# Reading a nanobody interface, one mutant at a time

The starting design was a nanobody modelled against a dinitrogenase iron-molybdenum cofactor biosynthesis domain-containing protein. All structures and binding effects described here were inferred by computation, not observed in experiments.

Target: MKYKIAVASTDGKVINQHFGRAEVFYIVEADSGGLTFTYEESRKTVPICRGQEHDESQLKAVAAILKDCDYILVSRIGASARAALDQNNIEAFELPGYIEDSIRKLLAYIEVQKSLCGL

Starting nanobody: EVQLVESGGGLVQPGGSLTLSCAASGSISRFDEMAWYRQAPGKKRELVAGIFLSGSPFYMDSVKGRFTISRDNAKNSVYLQMNSLRAEDTAVYYCTAYTDLGTPEEESDYWGQGTLVTVSS

Computed backbone of the complex, before any changes:
């Protein structure tokens, strides 16, 4: 299976950004069959100003920029952002660390979930 | 240091109602959002509903139309009104509070210890 994964990173090496403060997301295609990772592009985003009346519209704007992604890897994410991403069928994971290591953890999790749902 | 204490859990029959309360030891106006999560035995913790500082609520699809979240800043409390309860709503419910302080080192997640809701005949 191929997955499109957005990662919140300042350097393209480590997942180190909170969802709302990320200024860029790196887009990676991962193949669970071969454990191959291909960097595709980066997408600029505007950090979300928390506690303001426009929080929901800002969250929706960032989610729309990432709407073609299956998963998002960040260091931290709040409940409202998770809900906004869920409306676009995007699942977020808090998996800080090296991008390749975190993607491997995600792929292993997905395989376990597929097994628990059975055939 | 803010502490969150949940209350209002208990045993209820299917179709019944419960109101959960989350009382904070300090002002909840400092948080960008507050939310309820739940965890059933053997399952991962999942988001249920949340509320922005502005008072705007958000709900996961599984509870829309049945649950209502509200906040009372004067009482430093958040409430979850749960109606039309089903067996699958059985879980420990956790209140959370979240703030973004602008740096990763200053971010704070606060969690209560949970209150058990059991929906059973």
């Amino acid at each position: 299976m191929k997955y499109k994964i957005a990662v919140a990173s300042t350097d393209g090496k480590v997942i180190n950004q909170h969802f709302g403060r990320a200024e860029v997301f790196y887009i990676v295609e991962a193949d669970s069959g071969g454990l191959t990772f291909t960097y595709e592009e980066s997408r600029k985003t505007v950090p979300i100003c928390r506690g303001q009346e426009h929080d929901e519209s800002q969250l929706k704007a960032v989610a729309a920029i990432l709407k073609d992604c299956d998963y998002i890897l960040v260091s931290r994410i709040g409940a409202s952002a998770r809900a906004a991403l869920d409306q676009n069928n995007i699942e977020a994971f808090e998996l800080p660390g090296y991008i390749e290591d975190s993607i491997r953890k995600l792929l292993a999790y997905i395989e376990v979930q597929k097994s628990l749902c059975g055939l | 240091e803010v502490q969150l204490v949940e209350s209002g859990g208990g045993l209820v029959q299917p179709g019944g109602s419960l109101t959960l309360s989350c009382a904070a030891s300090g002002s909840i106006s400092r948080f960008d959002e507050m939310a309820w999560y739940r965890q059933a035995p053997g399952k991962k913790r999942e988001l249920v509903a949340g509320i922005f500082l502005s008072g705007s609520p958000f709900y996961m699809d599984s509870v829309k139309g049945r649950f209502t979240i509200s906040r009372d800043n004067a009482k430093n409390s958040v409430y979850l009104q749960m109606n039309s309860l089903r067996a699958e709503d059985t879980a420990v419910y956790y209140c959370t509070a979240y703030t973004d302080l602008g740096t990763p080192e200053e971010e704070s997640d606060y969690w209560g210890q949970g209150t058990l809701v059991t929906v059973s005949s």

Numbering is sequential along each chain and follows no antibody scheme. Residues belong to the nanobody unless assigned to the target.

The nanobody sat against the target helix bearing A79, S80 and A83, meeting it with E33 of CDR1, F52 and F58 of CDR2, and framework residues Y37, L47 and M60. CDR3 reached target H18, R21 and R76, while D32 and K44 formed salt bridges with target R50 and E91, respectively.

## 1. E107T

E107 in CDR3 formed salt bridges with target R21 and R76. Threonine left predicted affinity about level. It lay against target R76 and made a backbone hydrogen bond to it, perhaps offsetting the lost charge pairs.

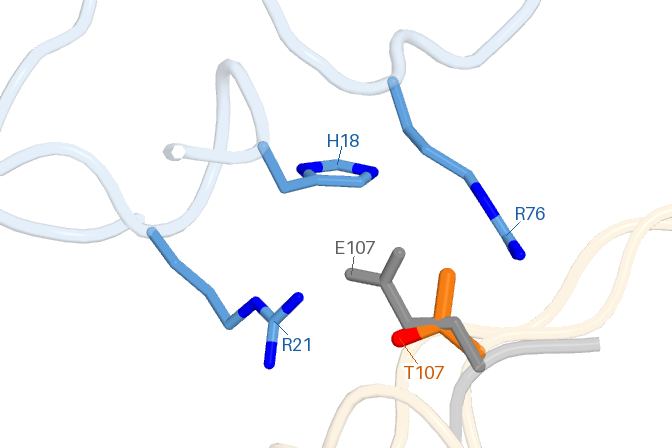
E107T near target H18, R21 and R76, with the old side chain gray, the new one orange and target residues blue. Dashes in these pictures mark polar contacts in a single prediction; a bond that most other predictions lack is treated as absent in the text.

## 2. Y98L

Y98 in CDR3 hydrogen-bonded to target H18 and rested on target G78. The leucine mutant was a comparable predicted binder. L98 only grazed target R76, and D32 lost its salt bridge, so the tyrosine's contacts seemed dispensable here.

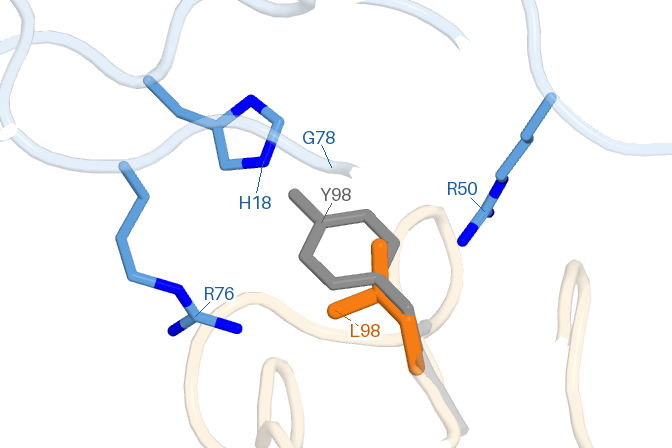
Y98L with target H18, R50, R76 and G78.

## 3. F52I and Y98L

Y98L was paired with isoleucine in place of F52, which touched target D55, E56, L59 and S80. The modelled interaction held steady. I52, D32 and E33 all met target H54, possibly compensating for the contacts they lost.

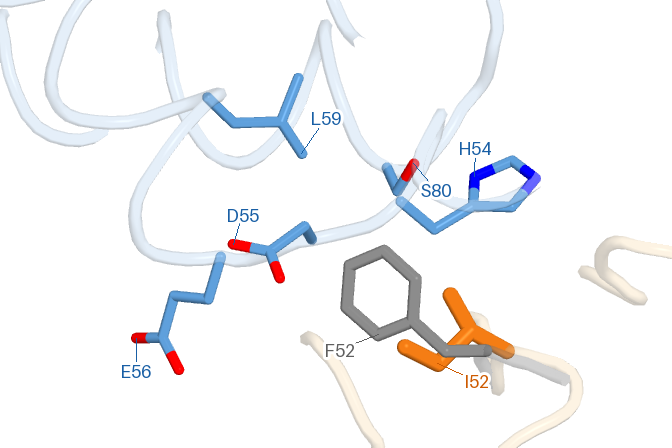
F52I with target H54, D55, E56, L59 and S80.

## 4. F52N and F58L

Both CDR2 phenylalanines were replaced, including F58, which covered target A79, S80 and A83. Predicted affinity fell. No reliable pose emerged; removing two rings may have cost too much nonpolar contact, but their effects could not be separated.

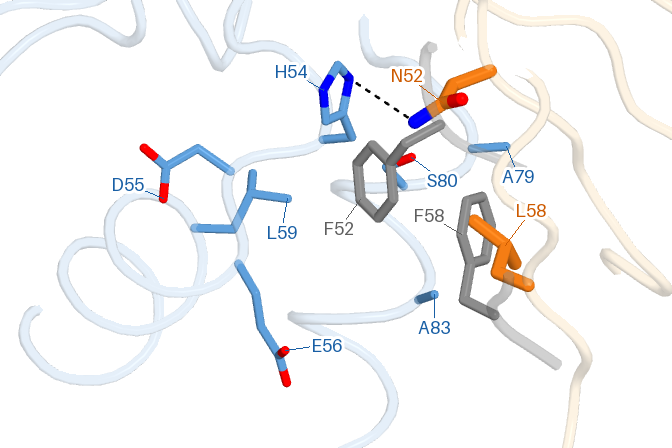
F52N and F58L with target residues including E56, L59, S80 and A83.

## 5. D32A and P104L

D32 in CDR1 paired with target R50, whereas P104 in CDR3 had no lasting contact. There was no clear predicted gain or loss. A32 lost hold of the target and L104 brushed target R21, suggesting that the salt bridge contributed little.

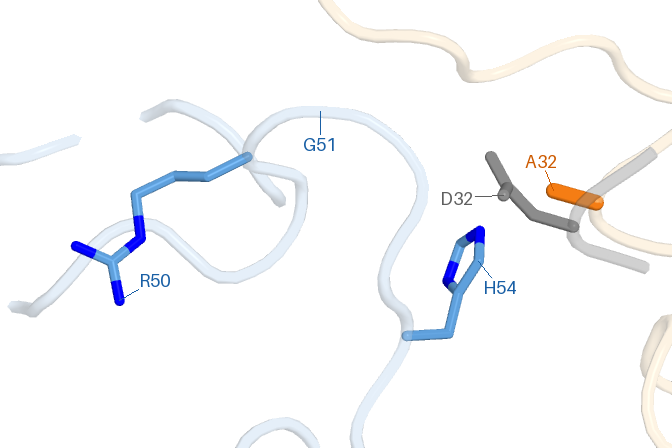
D32A beside target R50, G51 and H54.

## 6. L53N and F58L

This mutant replaced L53, a CDR2 residue without a steady partner, and the helix-covering F58. It was a poorer predicted binder and could not be placed with confidence. F58L, shared with mutant 4, was a plausible cause but was never tested alone.

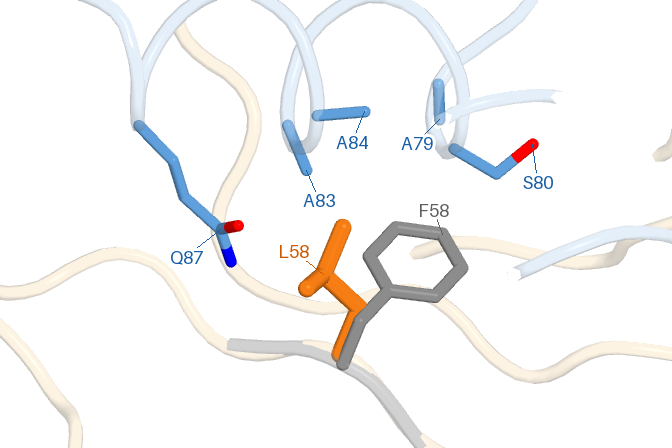
F58L laid onto the earlier pose, near target A79, S80, A83, A84 and Q87.

## 7. G102Q

G102 in CDR3 made no consistent contact with the target. With glutamine there, predicted affinity hardly moved. Q102 skimmed target R21, while D32 lost its salt bridge and E33 its packing against target S80.

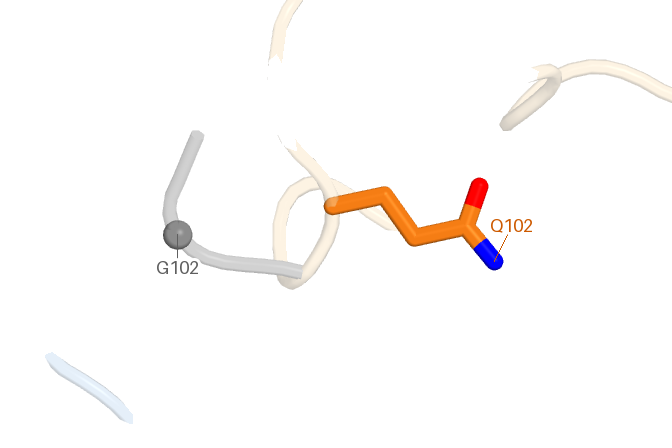
G102Q, with the old binder laid onto the new pose.

## 8. E33L and D109Y

E33 hydrogen-bonded to the backbone of target A79 and S80 and to that serine's side chain; D109 in CDR3 paired with target R76. Replacing both acids brought a large predicted loss. The pose was uncertain, and either set of polar contacts might have mattered.

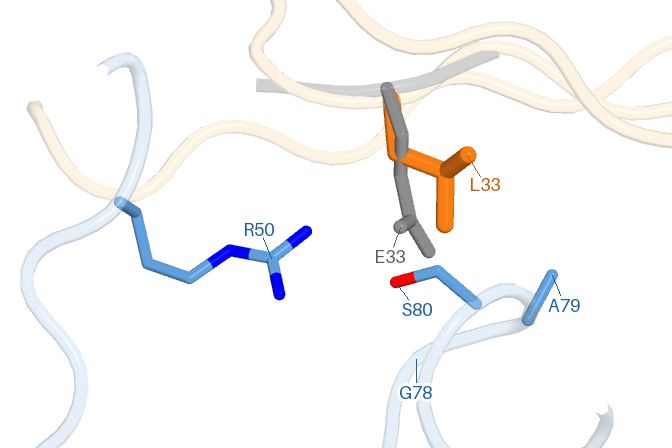
E33L laid onto the earlier pose, with target R50, G78, A79 and S80.

## 9. A35Y and Y98T

A35 in CDR1 lightly touched target A79, and Y98 engaged target H18 and G78. The modelled interaction got much weaker, leaving no dependable pose. Since position 98 had tolerated leucine, crowding by the bulky Y35 was plausible, although T98 could also have contributed.

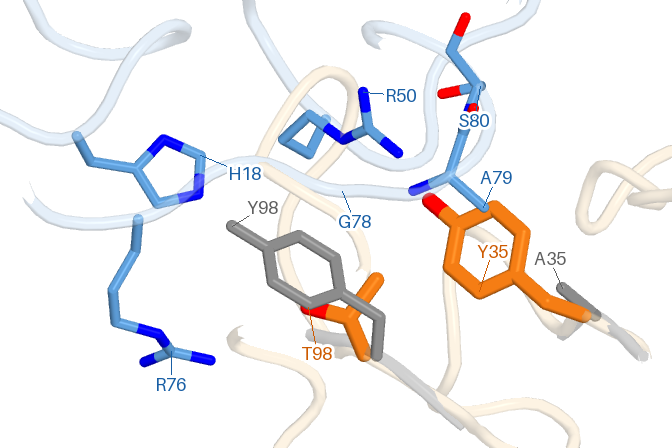
A35Y and Y98T laid onto the earlier pose, near target H18, R76, G78 and A79.

## 10. D100A

D100 in CDR3 made glancing contacts with target H18, R21 and R50. Alanine was about equal by the score. It gained packing and a backbone hydrogen bond with target R50, perhaps balancing the loss of D32's salt bridge and Y98's contact with target G78.

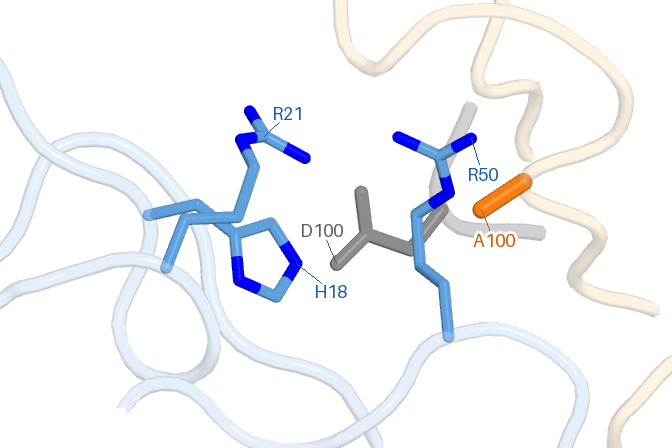
D100A among target H18, R21 and R50.

## 11. F52Q and S108Q

Glutamines replaced F52, which lay against target S80 and nearby residues, and S108 in CDR3, which just reached target R76. Predicted affinity stayed similar. The pose shifted, Q52 hydrogen-bonded to target H54 and S80, and D100 took over from D32 in pairing with target R50. Q108 remained marginal. Polar contacts could apparently stand in for the ring at 52.

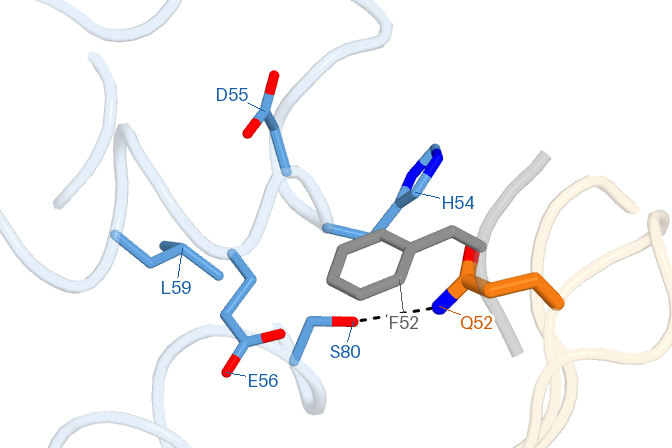
F52Q with target H54, D55, E56, L59 and S80.

## 12. E33L

E33, the hydrogen-bonding partner of target A79 and S80, was now replaced alone. Predicted affinity fell sharply, and no trustworthy pose remained. Backbone NH groups at the start of a helix welcome a carboxylate, and leucine cannot accept their hydrogen bonds. That loss probably explained much of mutant 8 as well.

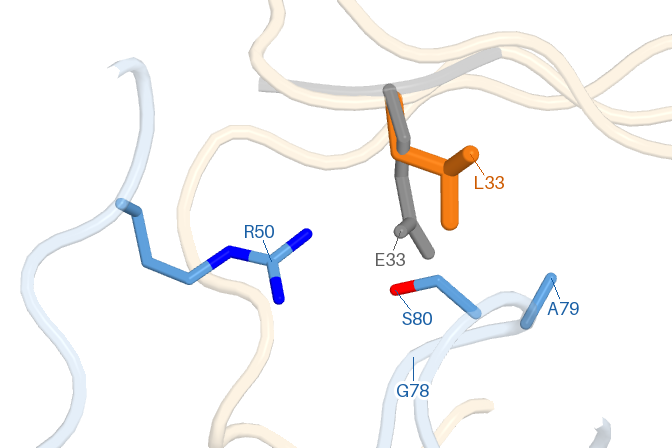
E33L superimposed on the earlier pose beside target R50, G78, A79 and S80.

## 13. L53R and L101Y

Neither L53 in CDR2 nor L101 in CDR3 had a steady target partner. The modelled interaction got stronger, and this mutant replaced the start as the running best, carrying both substitutions forward.

Y101 lay against target R50, while R53 still had no regular contact. Y98 gained packing on target I77, T99 a backbone hydrogen bond to target R76, and D100 a hydrogen bond to target H18. Aromatic rings suit arginine's flat, charged group, making Y101 the likelier contributor, though neither substitution was isolated.

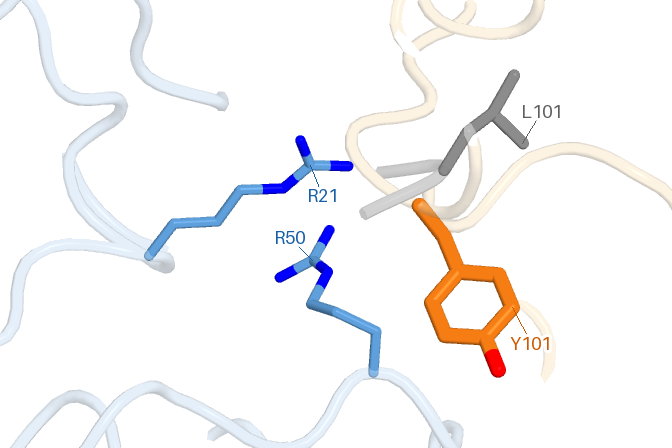
L101Y beside target R21 and R50.

## 14. Y101W and E107T

In the running best, Y101 touched target R50, and E107 engaged target H18, R21 and R76. The mutant was inferior by the score. W101 still met target R50, but T107 only brushed target H18 and R76. Although E107T had been neutral earlier, it removed more contacts here, so either substitution could have been responsible.

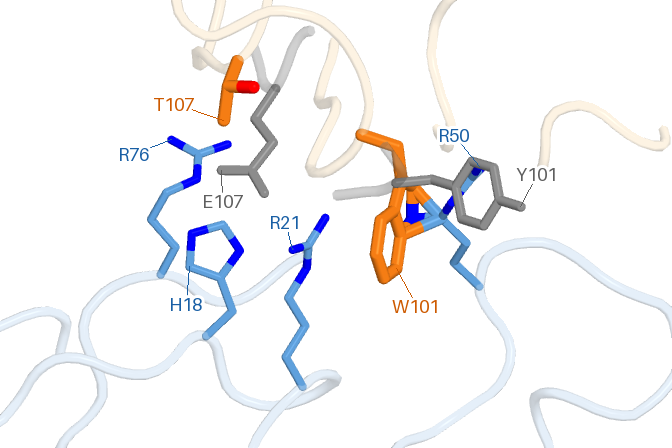
Y101W and E107T with target H18, R21, R50 and R76.

## 15. E33L and Y101D

E33 held the start of the target helix, and Y101 rested on target R50. Substituting both gave a far poorer predicted binder with an unresolved pose. E33L alone had been very costly, so the aspartate's effect could not be judged.

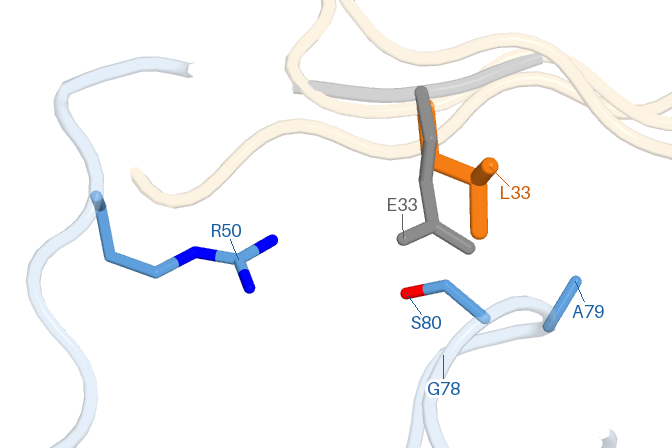
E33L overlaid on the earlier pose, near target R50, G78, A79 and S80.

## 16. D32W and R53S

D32 formed a salt bridge with target R50, while R53 had no stable partner. The result was a predicted loss. W32 touched target R50 without pairing charges, and S53 stayed unengaged. E33 and Y98 lost some packing, and D61 approached the like-charged target D86. Given the earlier tolerance of D32A, tryptophan's bulk or the loss of R53 seemed likelier causes than the missing bridge.

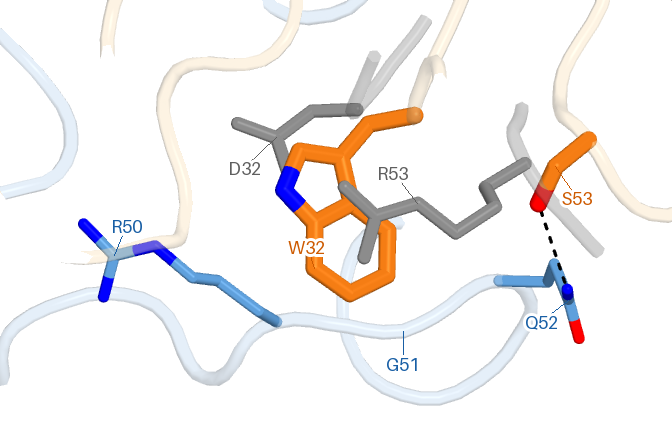
D32W and R53S with target R50, G51 and Q52.

## 17. F58I

F58 covered target A79, S80 and A83. Isoleucine made little difference to predicted affinity and was not kept. In a shifted pose, I58 met target S80, A83, A84 and Q87. New hydrogen bonds from E33 to target A81 and Y59 to target Q87 may have offset lost framework contacts.

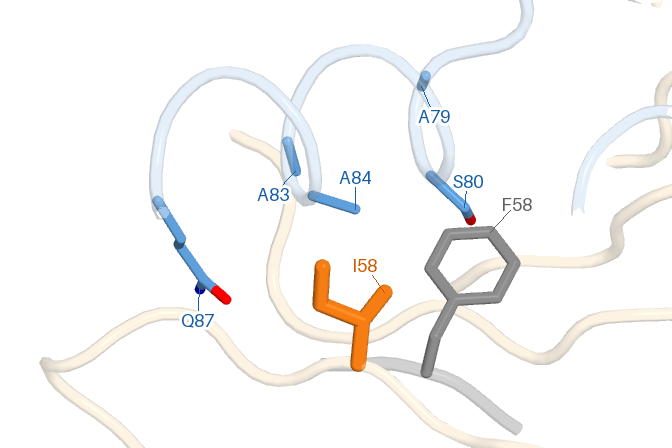
F58I against target A79, S80, A83, A84 and Q87.

## 18. F58Y

Tyrosine added a hydroxyl to the same helix-facing ring. The modelled interaction got weaker. Y58 hydrogen-bonded to the backbone of target S80 but no longer covered target A79 or A83, suggesting that one polar bond was a poor exchange for nonpolar packing.

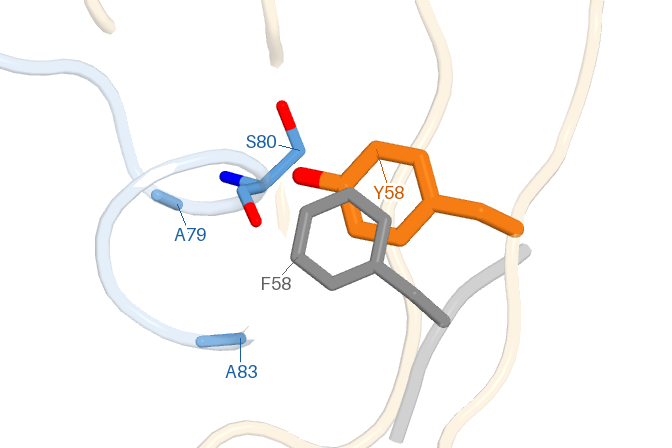
F58Y against target A79, S80 and A83.

## 19. G102P

G102 in CDR3 only grazed target R21 in the running best. Proline produced a large predicted gain and was kept. P102 itself scarcely reached target H18, but Y101 added packing on target R21 and a hydrogen bond to the backbone of target I48, and Y37 met target R82. Some contacts disappeared, including E107's bridge to target R21. Proline restricts the backbone and may have held the loop in a favorable shape, which glutamine would not have enforced.

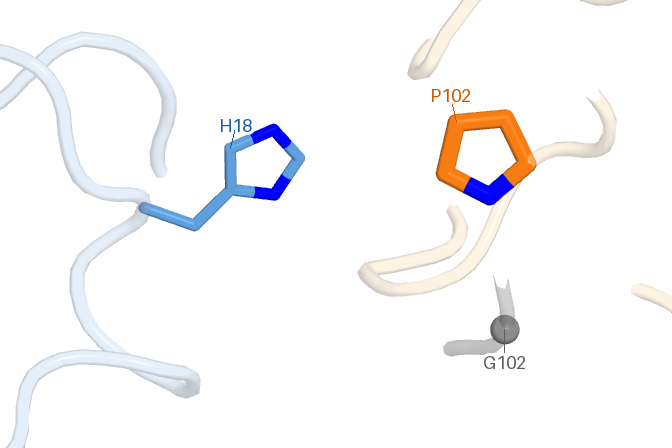
G102P near target H18, with the old binder laid onto the new pose.

## The final design

The overall best carried L53R, L101Y and G102P and was a far better predicted binder than the start, with a confidently modelled interface.

Final nanobody: EVQLVESGGGLVQPGGSLTLSCAASGSISRFDEMAWYRQAPGKKRELVAGIFRSGSPFYMDSVKGRFTISRDNAKNSVYLQMNSLRAEDTAVYYCTAYTDYPTPEEESDYWGQGTLVTVSS

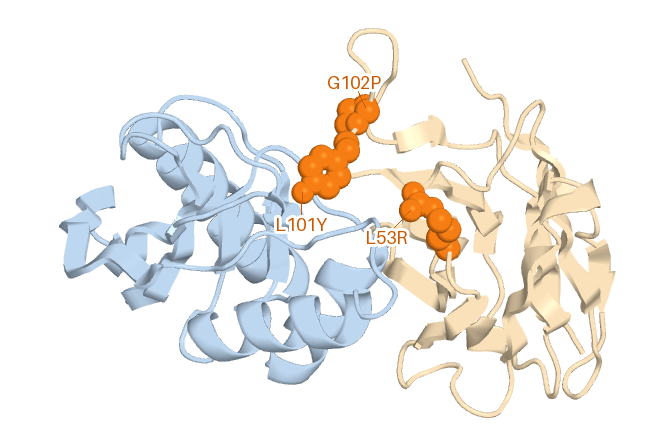
The final complex, with the target pale blue, the nanobody pale orange and side chains differing from the start as orange spheres.

## What this target wants from a binder

The predictions favor glutamate at 33, hydrogen-bonded to target A79 and S80, with Y37, L47, F58 and M60 packed around that helix. Position 58 appears to need a well-fitting nonpolar side chain, with phenylalanine and isoleucine both serving.

In CDR3, they favor proline at 102 beside a tyrosine at 101 that lies against target R21 and R50, while Y98, D100 and S108 hydrogen-bond to target H18. Position 52 and the salt bridges from 32 and 107 were more forgiving, at least in the starting design.

They argue most clearly against leucine at 33, and also against tyrosine at 58. F58L, A35Y, D32W and Y101W deserve caution, although each appeared only alongside another substitution.